The target is a sigma factor from Streptosporangiaceae, and the binder is a nanobody.

Target sequence: MDPNDSFREFMAVHQQSLMRTAYLLTGDAHLAEDLLQSVLLKVLGRWPKLADVTSPQAYARKALVNQYIS

Starting nanobody, numbered sequentially along the chain: QVQLQESGGGLVQAGGSLRLSCAASGRTDAIKMLGWFRKAPGKEREFVAAITLSSGKTYYADSVKGRFAFSRDNAKNTVYLQMNSLKPEDTAVYYCVALVVQYTDSPSRKSDPYWGQGTQVTVSS

Co-folded model of the target and the binder:
């Protein structure tokens, strides 16, 4: 699968769940969007490796928490 | 539906500076983030810097913090990466990326990345 196509599929399946996590962390829709956007770009950068792992959504969720703490 | 054109790469000695440009065209109103990645031979693609267009907040990889600065010119749909104190380790092809993010419940709308063709930065020791 083309890496761009698999990233699009990942986003289609997981974007809403990741946004809910970002909202739970930040308590604010605008802050949640900013947090998620920054994490999605990091996921995109690692996507060649992440596309083949068991749970790339787990990586993304962990990145949300880590980015929020920073 | 977003096109990105990078420019500003070149050859520079260690300690020098370059400014990269990324001009966006097409459906630029849908872009939520703009960023820079780099790819060196034998290495994986690496995040460099990004800006969220809604808040203007910038993010940098630890390896470039304090040396690289992101800026934008909204009137020209152009973002810049000022690269100072360059090191041989910064040698790479630098790619601009635009991320369109759709937060709707509609399955027909998807978040997509769009990539430029890259600009070579070479830092000699």
């Amino acid at each position: 699968m083309d890496p761009n196509d698999s990233f699009r599929e990942f986003m289609a399946v997981h974007q809403q769940s990741l946004m809910r996590t970002a909202y739970l962390l930040t308590g604010d829709a605008h802050l949640a969007e900013d947090l998620l956007q920054s994490v999605l770009l990091k996921v995109l950068g690692r996507w060649p490796k992440l596309a083949d792992v068991t749970s790339p959504q787990a990586y993304a969720r962990k990145a949300l928490v880590n980015q929020y703490i920073s | 539906q977003v096109q990105l054109q990078e420019s500003g790469g070149g050859l520079v000695q260690a300690g020098g500076s370059l400014r990269l440009s990324c001009a966006a065209s097409g459906r630029t109103d849908a872009i939520k983030m703009l960023g820079w990645f780099r790819k060196a031979p034998g290495k994986e693609r690496e995040f460099v810097a990004a800006i969220t267009l809604s808040s203007g907040k910038t993010y940098y990889a630890d390896s470039v913090k304090g040396r690289f600065a992101f800026s934008r010119d909204n009137a020209k749909n152009t973002v810049y990466l000022q690269m100072n104190s360059l090191k041989p380790e910064d040698t790479a092809v630098y790619y601009c990326v635009a991320l369109v993010v759709q937060y709707t419940d509609s399955p027909s709308r998807k978040s997509d990345p769009y990539w430029g063709q890259g600009t070579q930065v070479t830092v000699s020791s």

Every structure and every verdict below comes from computed predictions; none of it was measured in a laboratory.

## Candidate 1

The mutations are K32Y in CDR1, S55D in CDR2, and Y103H and D105T in CDR3. The modelled interaction gets weaker, so the starting nanobody remains the working design. In it, Ser55 hydrogen-bonds to the target's Asp34, while Tyr103 packs against target Met19 and Glu33 and hydrogen-bonds to target Gln37. Lys32 and Asp105 make only marginal contact. The candidate has no reliable predicted placement, so its new contacts can't be read. One plausible contributor is S55D, which would set a negative charge beside the acidic Asp34.

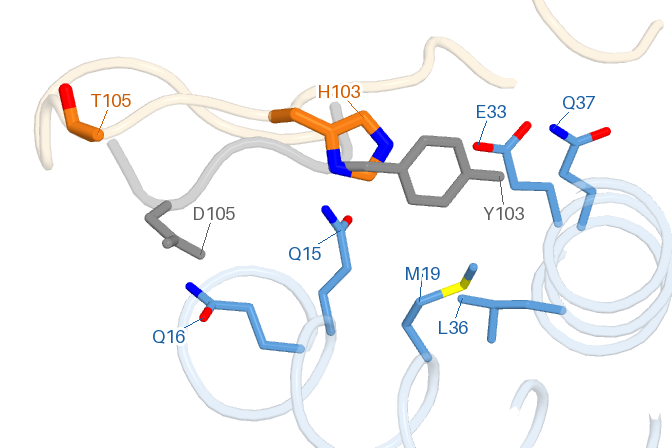
Y103H and D105T laid onto the earlier pose, with the old side chains gray, the new ones orange and target residues, including Met19, Glu33 and Gln37, blue. These views use one predicted model apiece and draw its polar contacts as dashes; the text follows the consensus of the predictions, so the two can differ.

## Candidate 2

Two CDR3 mutations are combined, V97P and S111N. Again the modelled interaction gets weaker, and the working design stands. Its Val97 only grazes target Leu41 and Leu44, but Ser111 packs on target Met11 and hydrogen-bonds to target Gln15. With both mutations in place the model cannot settle on a dependable pose, so the contacts show neither what replaces these interactions nor which mutation matters more.

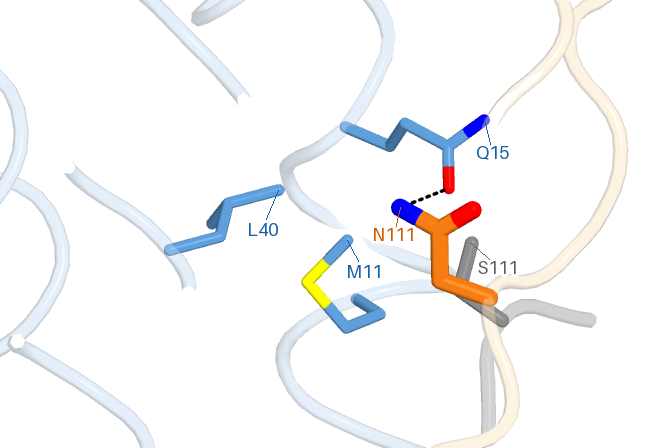
S111N near target residues Met11, Gln15 and Leu40.

## Candidate 3

This candidate pairs T52S in CDR2 with V101L in CDR3. The modelled interaction gets much stronger, and both mutations enter the working design. Thr52 had sat loosely near target Asp34 and Gln37; Ser52 hydrogen-bonds to Asp34. Val101 had packed only on target Leu40, whereas Leu101 also reaches Gln15, Leu36 and Gln37. The larger nonpolar side chain probably helps by covering more surface. The gains outweigh some losses, including Tyr103's hydrogen bond to Gln37, but the two mutations' shares can't be separated.

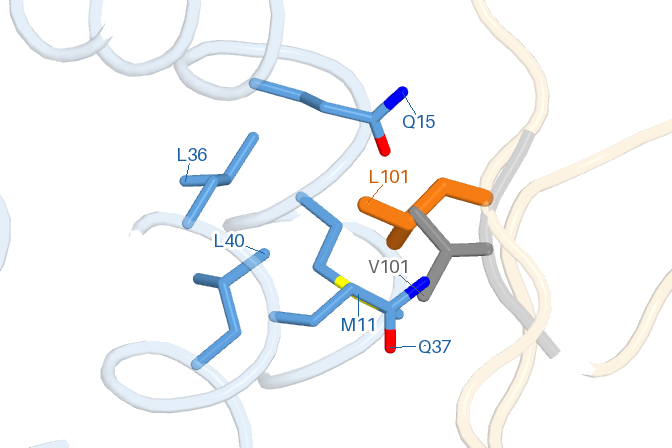
V101L beside target residues Gln15, Leu36, Gln37 and Leu40.

## Candidate 4

A30G in CDR1 joins K57R in CDR2. The modelled interaction gets weaker, and neither mutation is kept. Position 30 has no steady target contact before or after. Lys57 has none either, and Arg57 comes only marginally close to target Leu31 and Asp34. Elsewhere, the backbone of Leu99 loses its hydrogen bond to target Gln37. These small changes don't clearly explain the result.

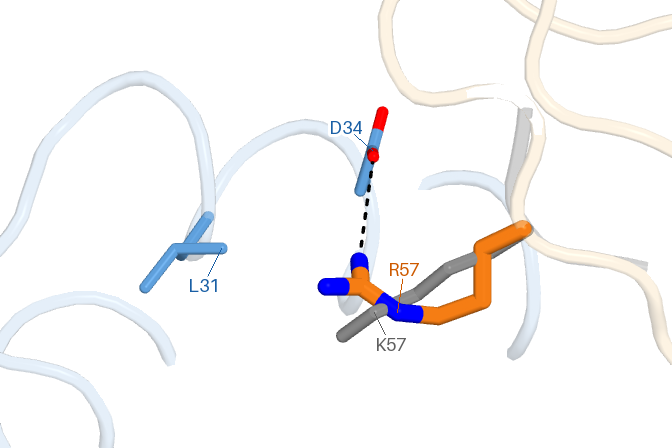
K57R with target residues Leu31 and Asp34.

## Candidate 5

Four mutations arrive together: I31R in CDR1, K57R in CDR2, and S111Y and P113L in CDR3. The modelled interaction gets much stronger, and all four join the working design. Ile31 had no steady contact; Arg31 forms a salt bridge with target Asp34, hydrogen-bonds to target His30 and packs on target Glu33. Tyr111 keeps Met11 and Gln15 in contact, spreads over Leu36, Gln37 and Leu40, and hydrogen-bonds to Glu33. Leu113 packs on target Leu44, and its backbone hydrogen-bonds to target Arg8. Arg57 still makes no steady contact. A positive charge facing acidic residues is a likely part of the gain, though the set can't be divided.

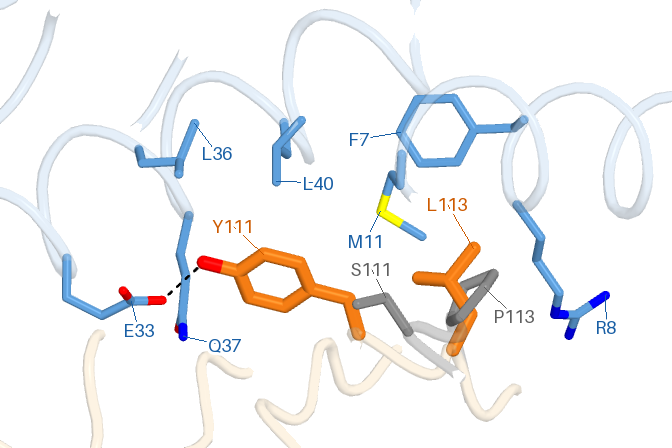
S111Y and P113L among target residues Phe7, Arg8, Met11, Glu33, Leu36, Gln37 and Leu40.

## Candidate 6

Here R31L, Y59P, L99M and L101V are tried together. The modelled interaction gets much weaker, and the working design is unchanged. Leu31 loses every steady contact Arg31 had with His30, Glu33 and Asp34. Pro59 only grazes the area where Tyr59 packed on target Ser38 and Gln67. Met99 keeps Gln37 and Leu41 but gives up Met11 and Leu40, and Val101 packs on Gln37 instead of Glu33. Losing the charge at position 31 is a likely contributor.

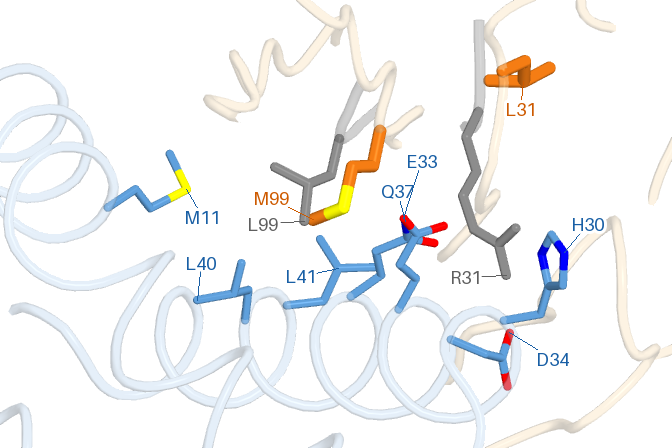
R31L and L99M with target residues including His30, Asp34, Met11 and Leu40.

## Candidate 7

K32S in CDR1 is combined with R109D in CDR3. The modelled interaction gets weaker, and the working design holds. Position 32 stays at the margin near target Gln37. Arg109 had packed on target Met19, formed a salt bridge with target Glu33 and bonded to target Gln15 through both side chain and backbone; Asp109 keeps only the backbone bond. Arg31 shifts its salt bridge from Asp34 to Glu33. Reversing the charge near Glu33 probably hurts.

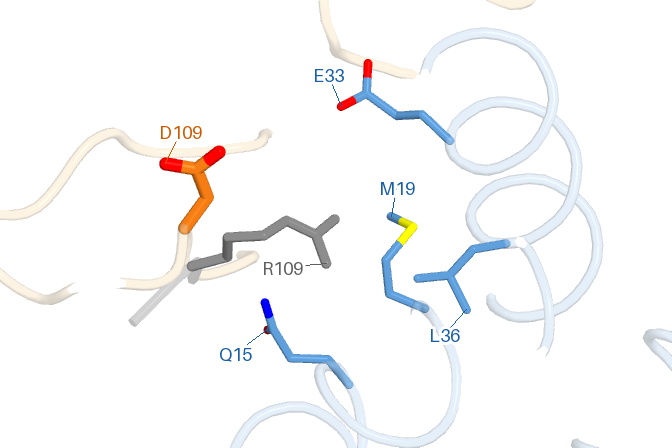
R109D near target residues Gln15, Met19 and Glu33.

## Candidate 8

The mutations are R31K, S52R, L99Y and L113Y. The modelled interaction gets much weaker, and nothing is carried forward. All four positions make steady contacts in the working design: Arg31 with His30, Glu33 and Asp34, Ser52 with Asp34, Leu99 with Met11, Gln37, Leu40 and Leu41, and Leu113 with Arg8 and Leu44. The new complex isn't placed with any confidence, so the contacts cannot single out a cause.

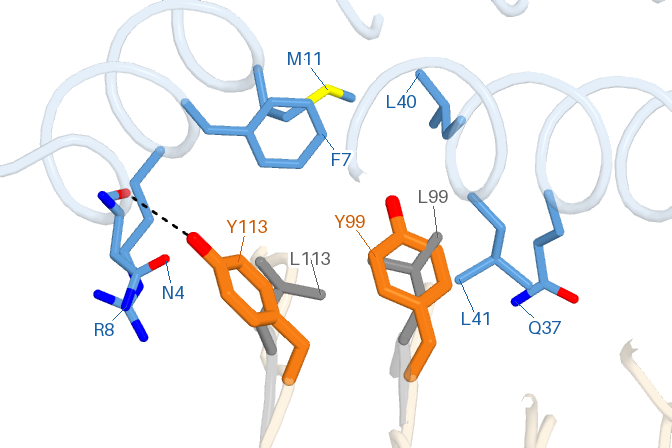
L99Y and L113Y with target residues including Phe7, Arg8, Met11 and Leu40.

## Candidate 9

L34M in CDR1 is paired with L53M in CDR2. The modelled interaction gets stronger, and both mutations enter the working design. Neither leucine had a steady target contact. Met34 now comes marginally close to target Leu41, while Met53 still touches nothing. Direct contacts therefore offer little explanation for the gain.

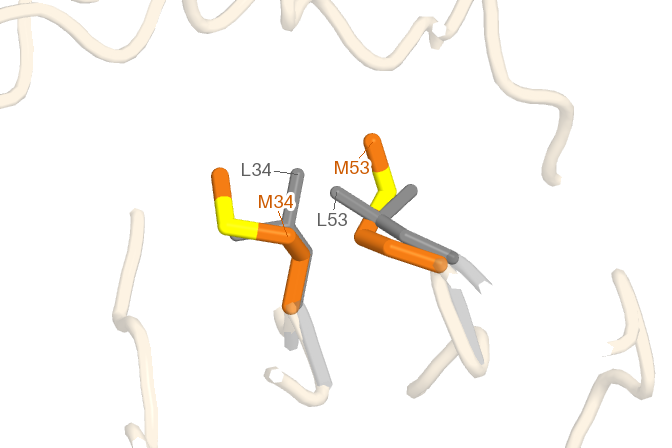
L34M and L53M, with no target residue close enough to be drawn.

## Candidate 10

This one combines R31K, Y59R, R109E and L113T. The modelled interaction gets much weaker, and the working design stays. Lys31 keeps a single salt bridge, now to Glu33, in place of Arg31's wider set of contacts. Arg59 hydrogen-bonds to Ser38 and still packs on Gln67. Glu109 loses all steady contact, plausibly because its negative charge is unwelcome near target Glu33. Thr113 packs on Phe7 and Leu44, without the backbone bond to Arg8.

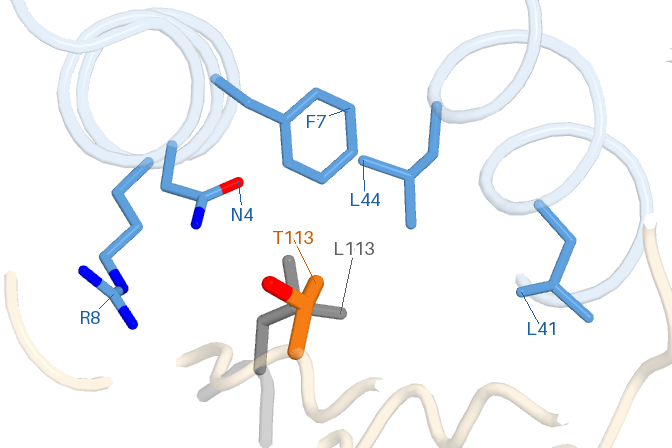
L113T near target residues Phe7, Arg8 and Leu44.

## Candidate 11

S54Y and S55R in CDR2 are joined by R109E and L113E in CDR3. The modelled interaction gets much weaker, and the working design is retained. Tyr54 packs on target His30 and Arg55 on target Leu31, but Ser55's hydrogen bond to Asp34 is gone. Glu113 gains a salt bridge with Arg8 and keeps the backbone bond, yet no longer packs on Leu44. Glu109 merely skims Gln15 and Gln16, and Arg31 loses its contacts with His30 and Glu33. The extra salt bridge evidently doesn't offset the rest.

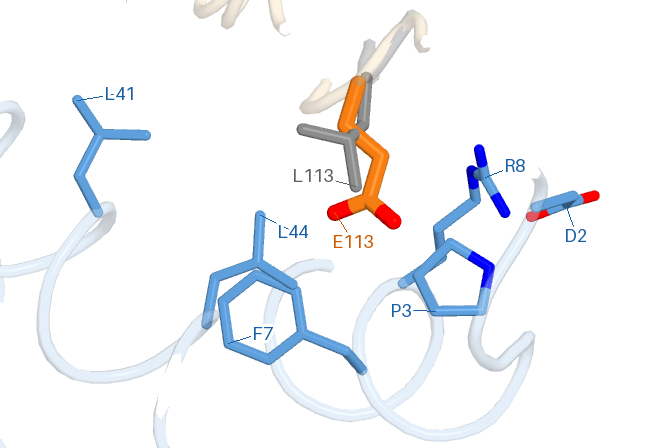
L113E with target residues including Phe7, Arg8 and Leu44.

## Candidate 12

S52F, S55K and R57Q in CDR2 come with L99A in CDR3. The modelled interaction gets much weaker, and no mutation is kept. Ser52 and Ser55 both hydrogen-bond to Asp34 in the working design, and Leu99 packs on Met11, Gln37, Leu40 and Leu41. No trustworthy pose emerges for the candidate. Shrinking Leu99 to alanine would plausibly leave part of that nonpolar patch uncovered.

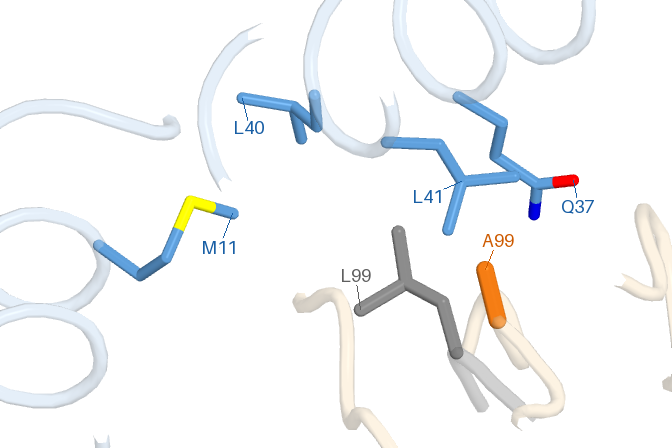
L99A beside target residues Met11, Gln37, Leu40 and Leu41.

## Candidate 13

The mutations are M33L in CDR1 and L99D, R109D and Y111Q in CDR3. The modelled interaction gets much weaker, leaving the working design in place. Met33 packs on Asp34, Gln37, Ser38 and Leu41, and its neighbors in the interface, Leu99, Arg109 and Tyr111, are all well connected. The prediction gives no firm placement for the changed nanobody. A charged aspartate at position 99, facing mostly nonpolar residues, is a reasonable suspect.

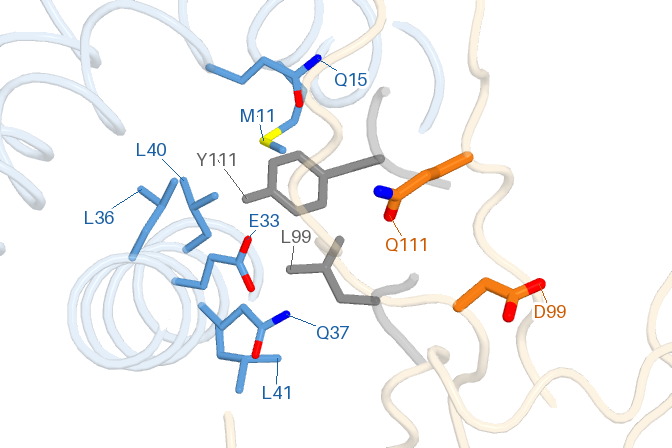
L99D and Y111Q among target residues including Met11, Gln15, Glu33, Leu40 and Leu41.

## Candidate 14

R57H, Y59I, V97L and R109V are tested as a set. The modelled interaction gets much weaker, and the set is dropped. Ile59 loses Tyr59's packing on Ser38 and Gln67, and His57 loses even Arg57's marginal contact. Leu97 does gain packing on Leu44. Val109 only brushes Gln15 and Met19; being uncharged, it cannot replace the salt bridge to Glu33, which likely contributes to the loss.

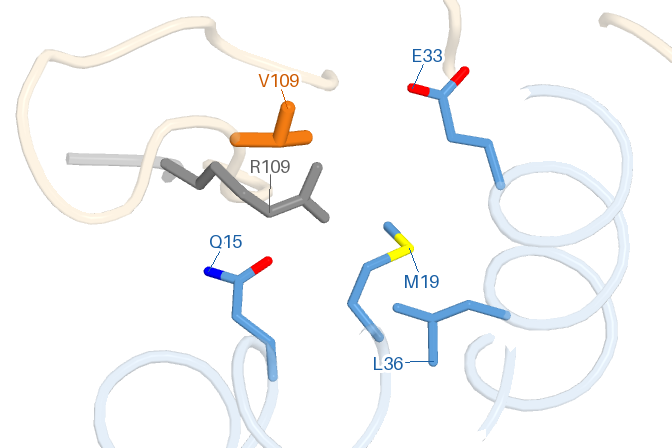
R109V with target residues Gln15, Met19, Glu33 and Leu36.

## Candidate 15

K32A is combined with L113P. The modelled interaction gets weaker, and the working design remains. Ala32 stays marginal near Gln37, as Lys32 was. Pro113 packs on more residues than Leu113 did, namely Asn4, Phe7, Arg8 and Leu44, but the backbone bond to Arg8 disappears. Arg31 also loses its contacts with His30 and Glu33. More packing at one position does not guarantee a better prediction overall.

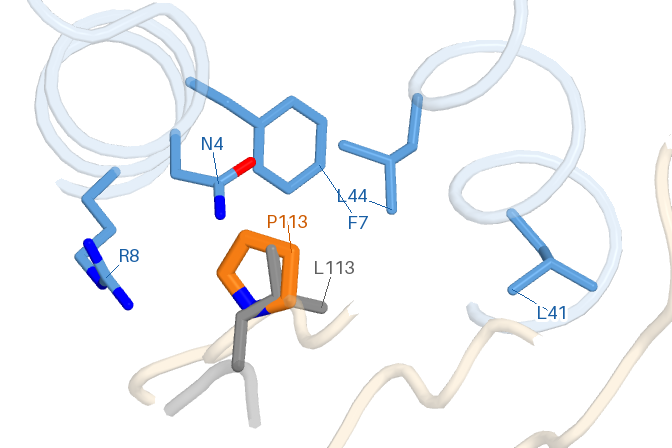
L113P near target residues Asn4, Phe7, Arg8 and Leu44.

## Candidate 16

Two CDR2 mutations, S52N and Y59F, are made together. The modelled interaction gets much weaker, and neither is adopted. Asn52 only skirts Asp34 and Gln37, without Ser52's hydrogen bond. Phe59 still packs on Ser38 but loses Gln67. Arg31 also gives up its salt bridge with Asp34. Phenylalanine keeps the aromatic ring but is less polar than tyrosine, which may suit this polar edge less well.

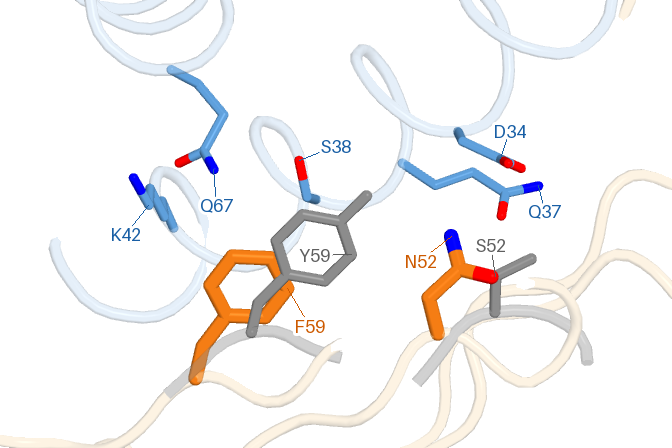
S52N and Y59F with target residues Asp34, Gln37, Ser38, Lys42 and Gln67.

## Candidate 17

S52R in CDR2 accompanies L113Q in CDR3. The modelled interaction gets much weaker, and the working design stays. Arg52 forms a salt bridge with Asp34 and a hydrogen bond to Gln37, seemingly an improvement on serine. Gln113 packs on Asn4 and Leu44 but loses the backbone bond to Arg8, and Arg31 keeps its salt bridge while losing contact with His30 and Glu33. Perhaps two arginines compete for the same acidic patch.

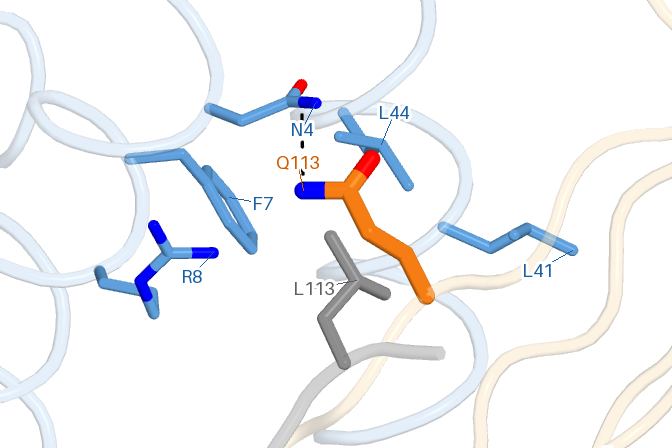
L113Q near target residues Asn4, Phe7, Arg8 and Leu44.

## Candidate 18

M34E, L99F, L101M and L113S are combined. The modelled interaction gets much weaker, and nothing is carried forward. Glu34 remains marginal near Leu41. Phe99 packs on Phe7 and Leu40 but leaves Met11, Gln37 and Leu41. Met101 and Ser113 make only glancing contacts. Serine's small, polar side chain probably covers Leu44 less well than leucine does.

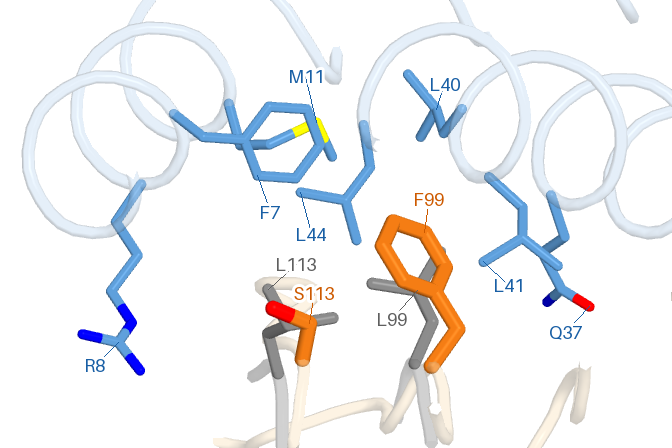
L99F and L113S with target residues including Phe7, Met11, Leu40 and Leu44.

## Candidate 19

The mutations are M34I, P107S, R109P and L113P. The modelled interaction gets much weaker, and the working design is unchanged. Ile34 stays marginal, and Ser107, like Pro107, touches nothing steadily. Pro109 retains only a backbone bond to Gln15, losing Met19 and the salt bridge to Glu33; an uncharged residue can't supply that bridge. Pro113 packs on Phe7 and Leu44 without the backbone bond to Arg8.

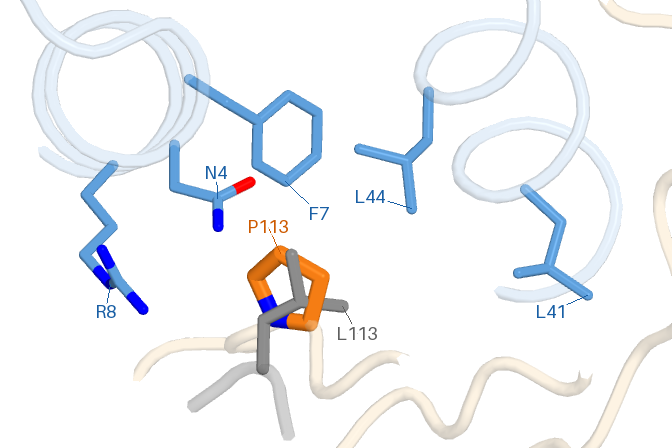
L113P with target residues Asn4, Phe7, Arg8, Leu41 and Leu44.

The overall best is therefore the working design set by candidate 9, with a modelled interaction much stronger than the starting nanobody's. It carries I31R, L34M, T52S, L53M, K57R, V101L, S111Y and P113L.

Final sequence: QVQLQESGGGLVQAGGSLRLSCAASGRTDARKMMGWFRKAPGKEREFVAAISMSSGRTYYADSVKGRFAFSRDNAKNTVYLQMNSLKPEDTAVYYCVALVLQYTDSPSRKYDLYWGQGTQVTVSS

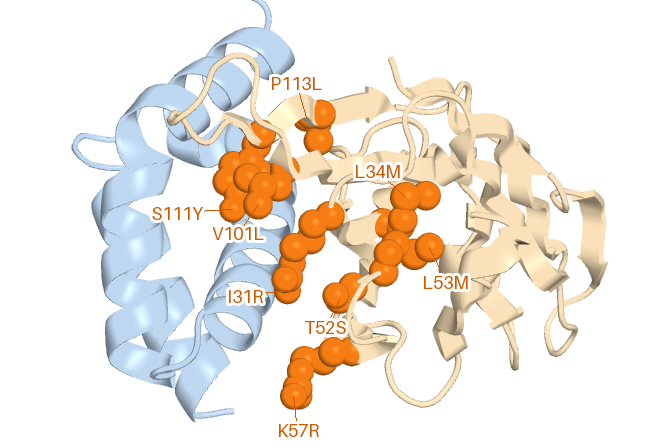
The whole final complex, with the target pale blue, the nanobody pale orange and the side chains that differ from the start shown as orange spheres.

## What this target wants from a binder

The predictions favor a nonpolar center flanked by well-placed charge. At the center, Leu99 and Tyr111 cover target Met11, Gln37 and Leu40, with Met33 and Phe47 beside them at Leu41. Every replacement tried at 99, whether smaller, aromatic or charged, sits in a weaker candidate. At 111, a large aromatic residue that can also hydrogen-bond is favored over serine, asparagine or glutamine. Leucine is preferred at 101 over valine or methionine, and at 113, where it meets Leu44 and Arg8.

Around the acidic Glu33 and Asp34, arginine is favored at 31 and 109. Lysine or leucine at 31, and acidic or uncharged residues at 109, appear only in weaker candidates. Serine at 52 and 55 suits Asp34, and bulkier or charged replacements there are best avoided. Tyrosine is the favored choice at 59.

These lessons keep their doubt: every candidate combined mutations, so no single one is proven responsible. Methionine at 34 and 53 is favored without a clear contact to explain it, and Arg57's role is unsettled. A new salt bridge or wider packing at one position also isn't enough if contacts elsewhere are lost.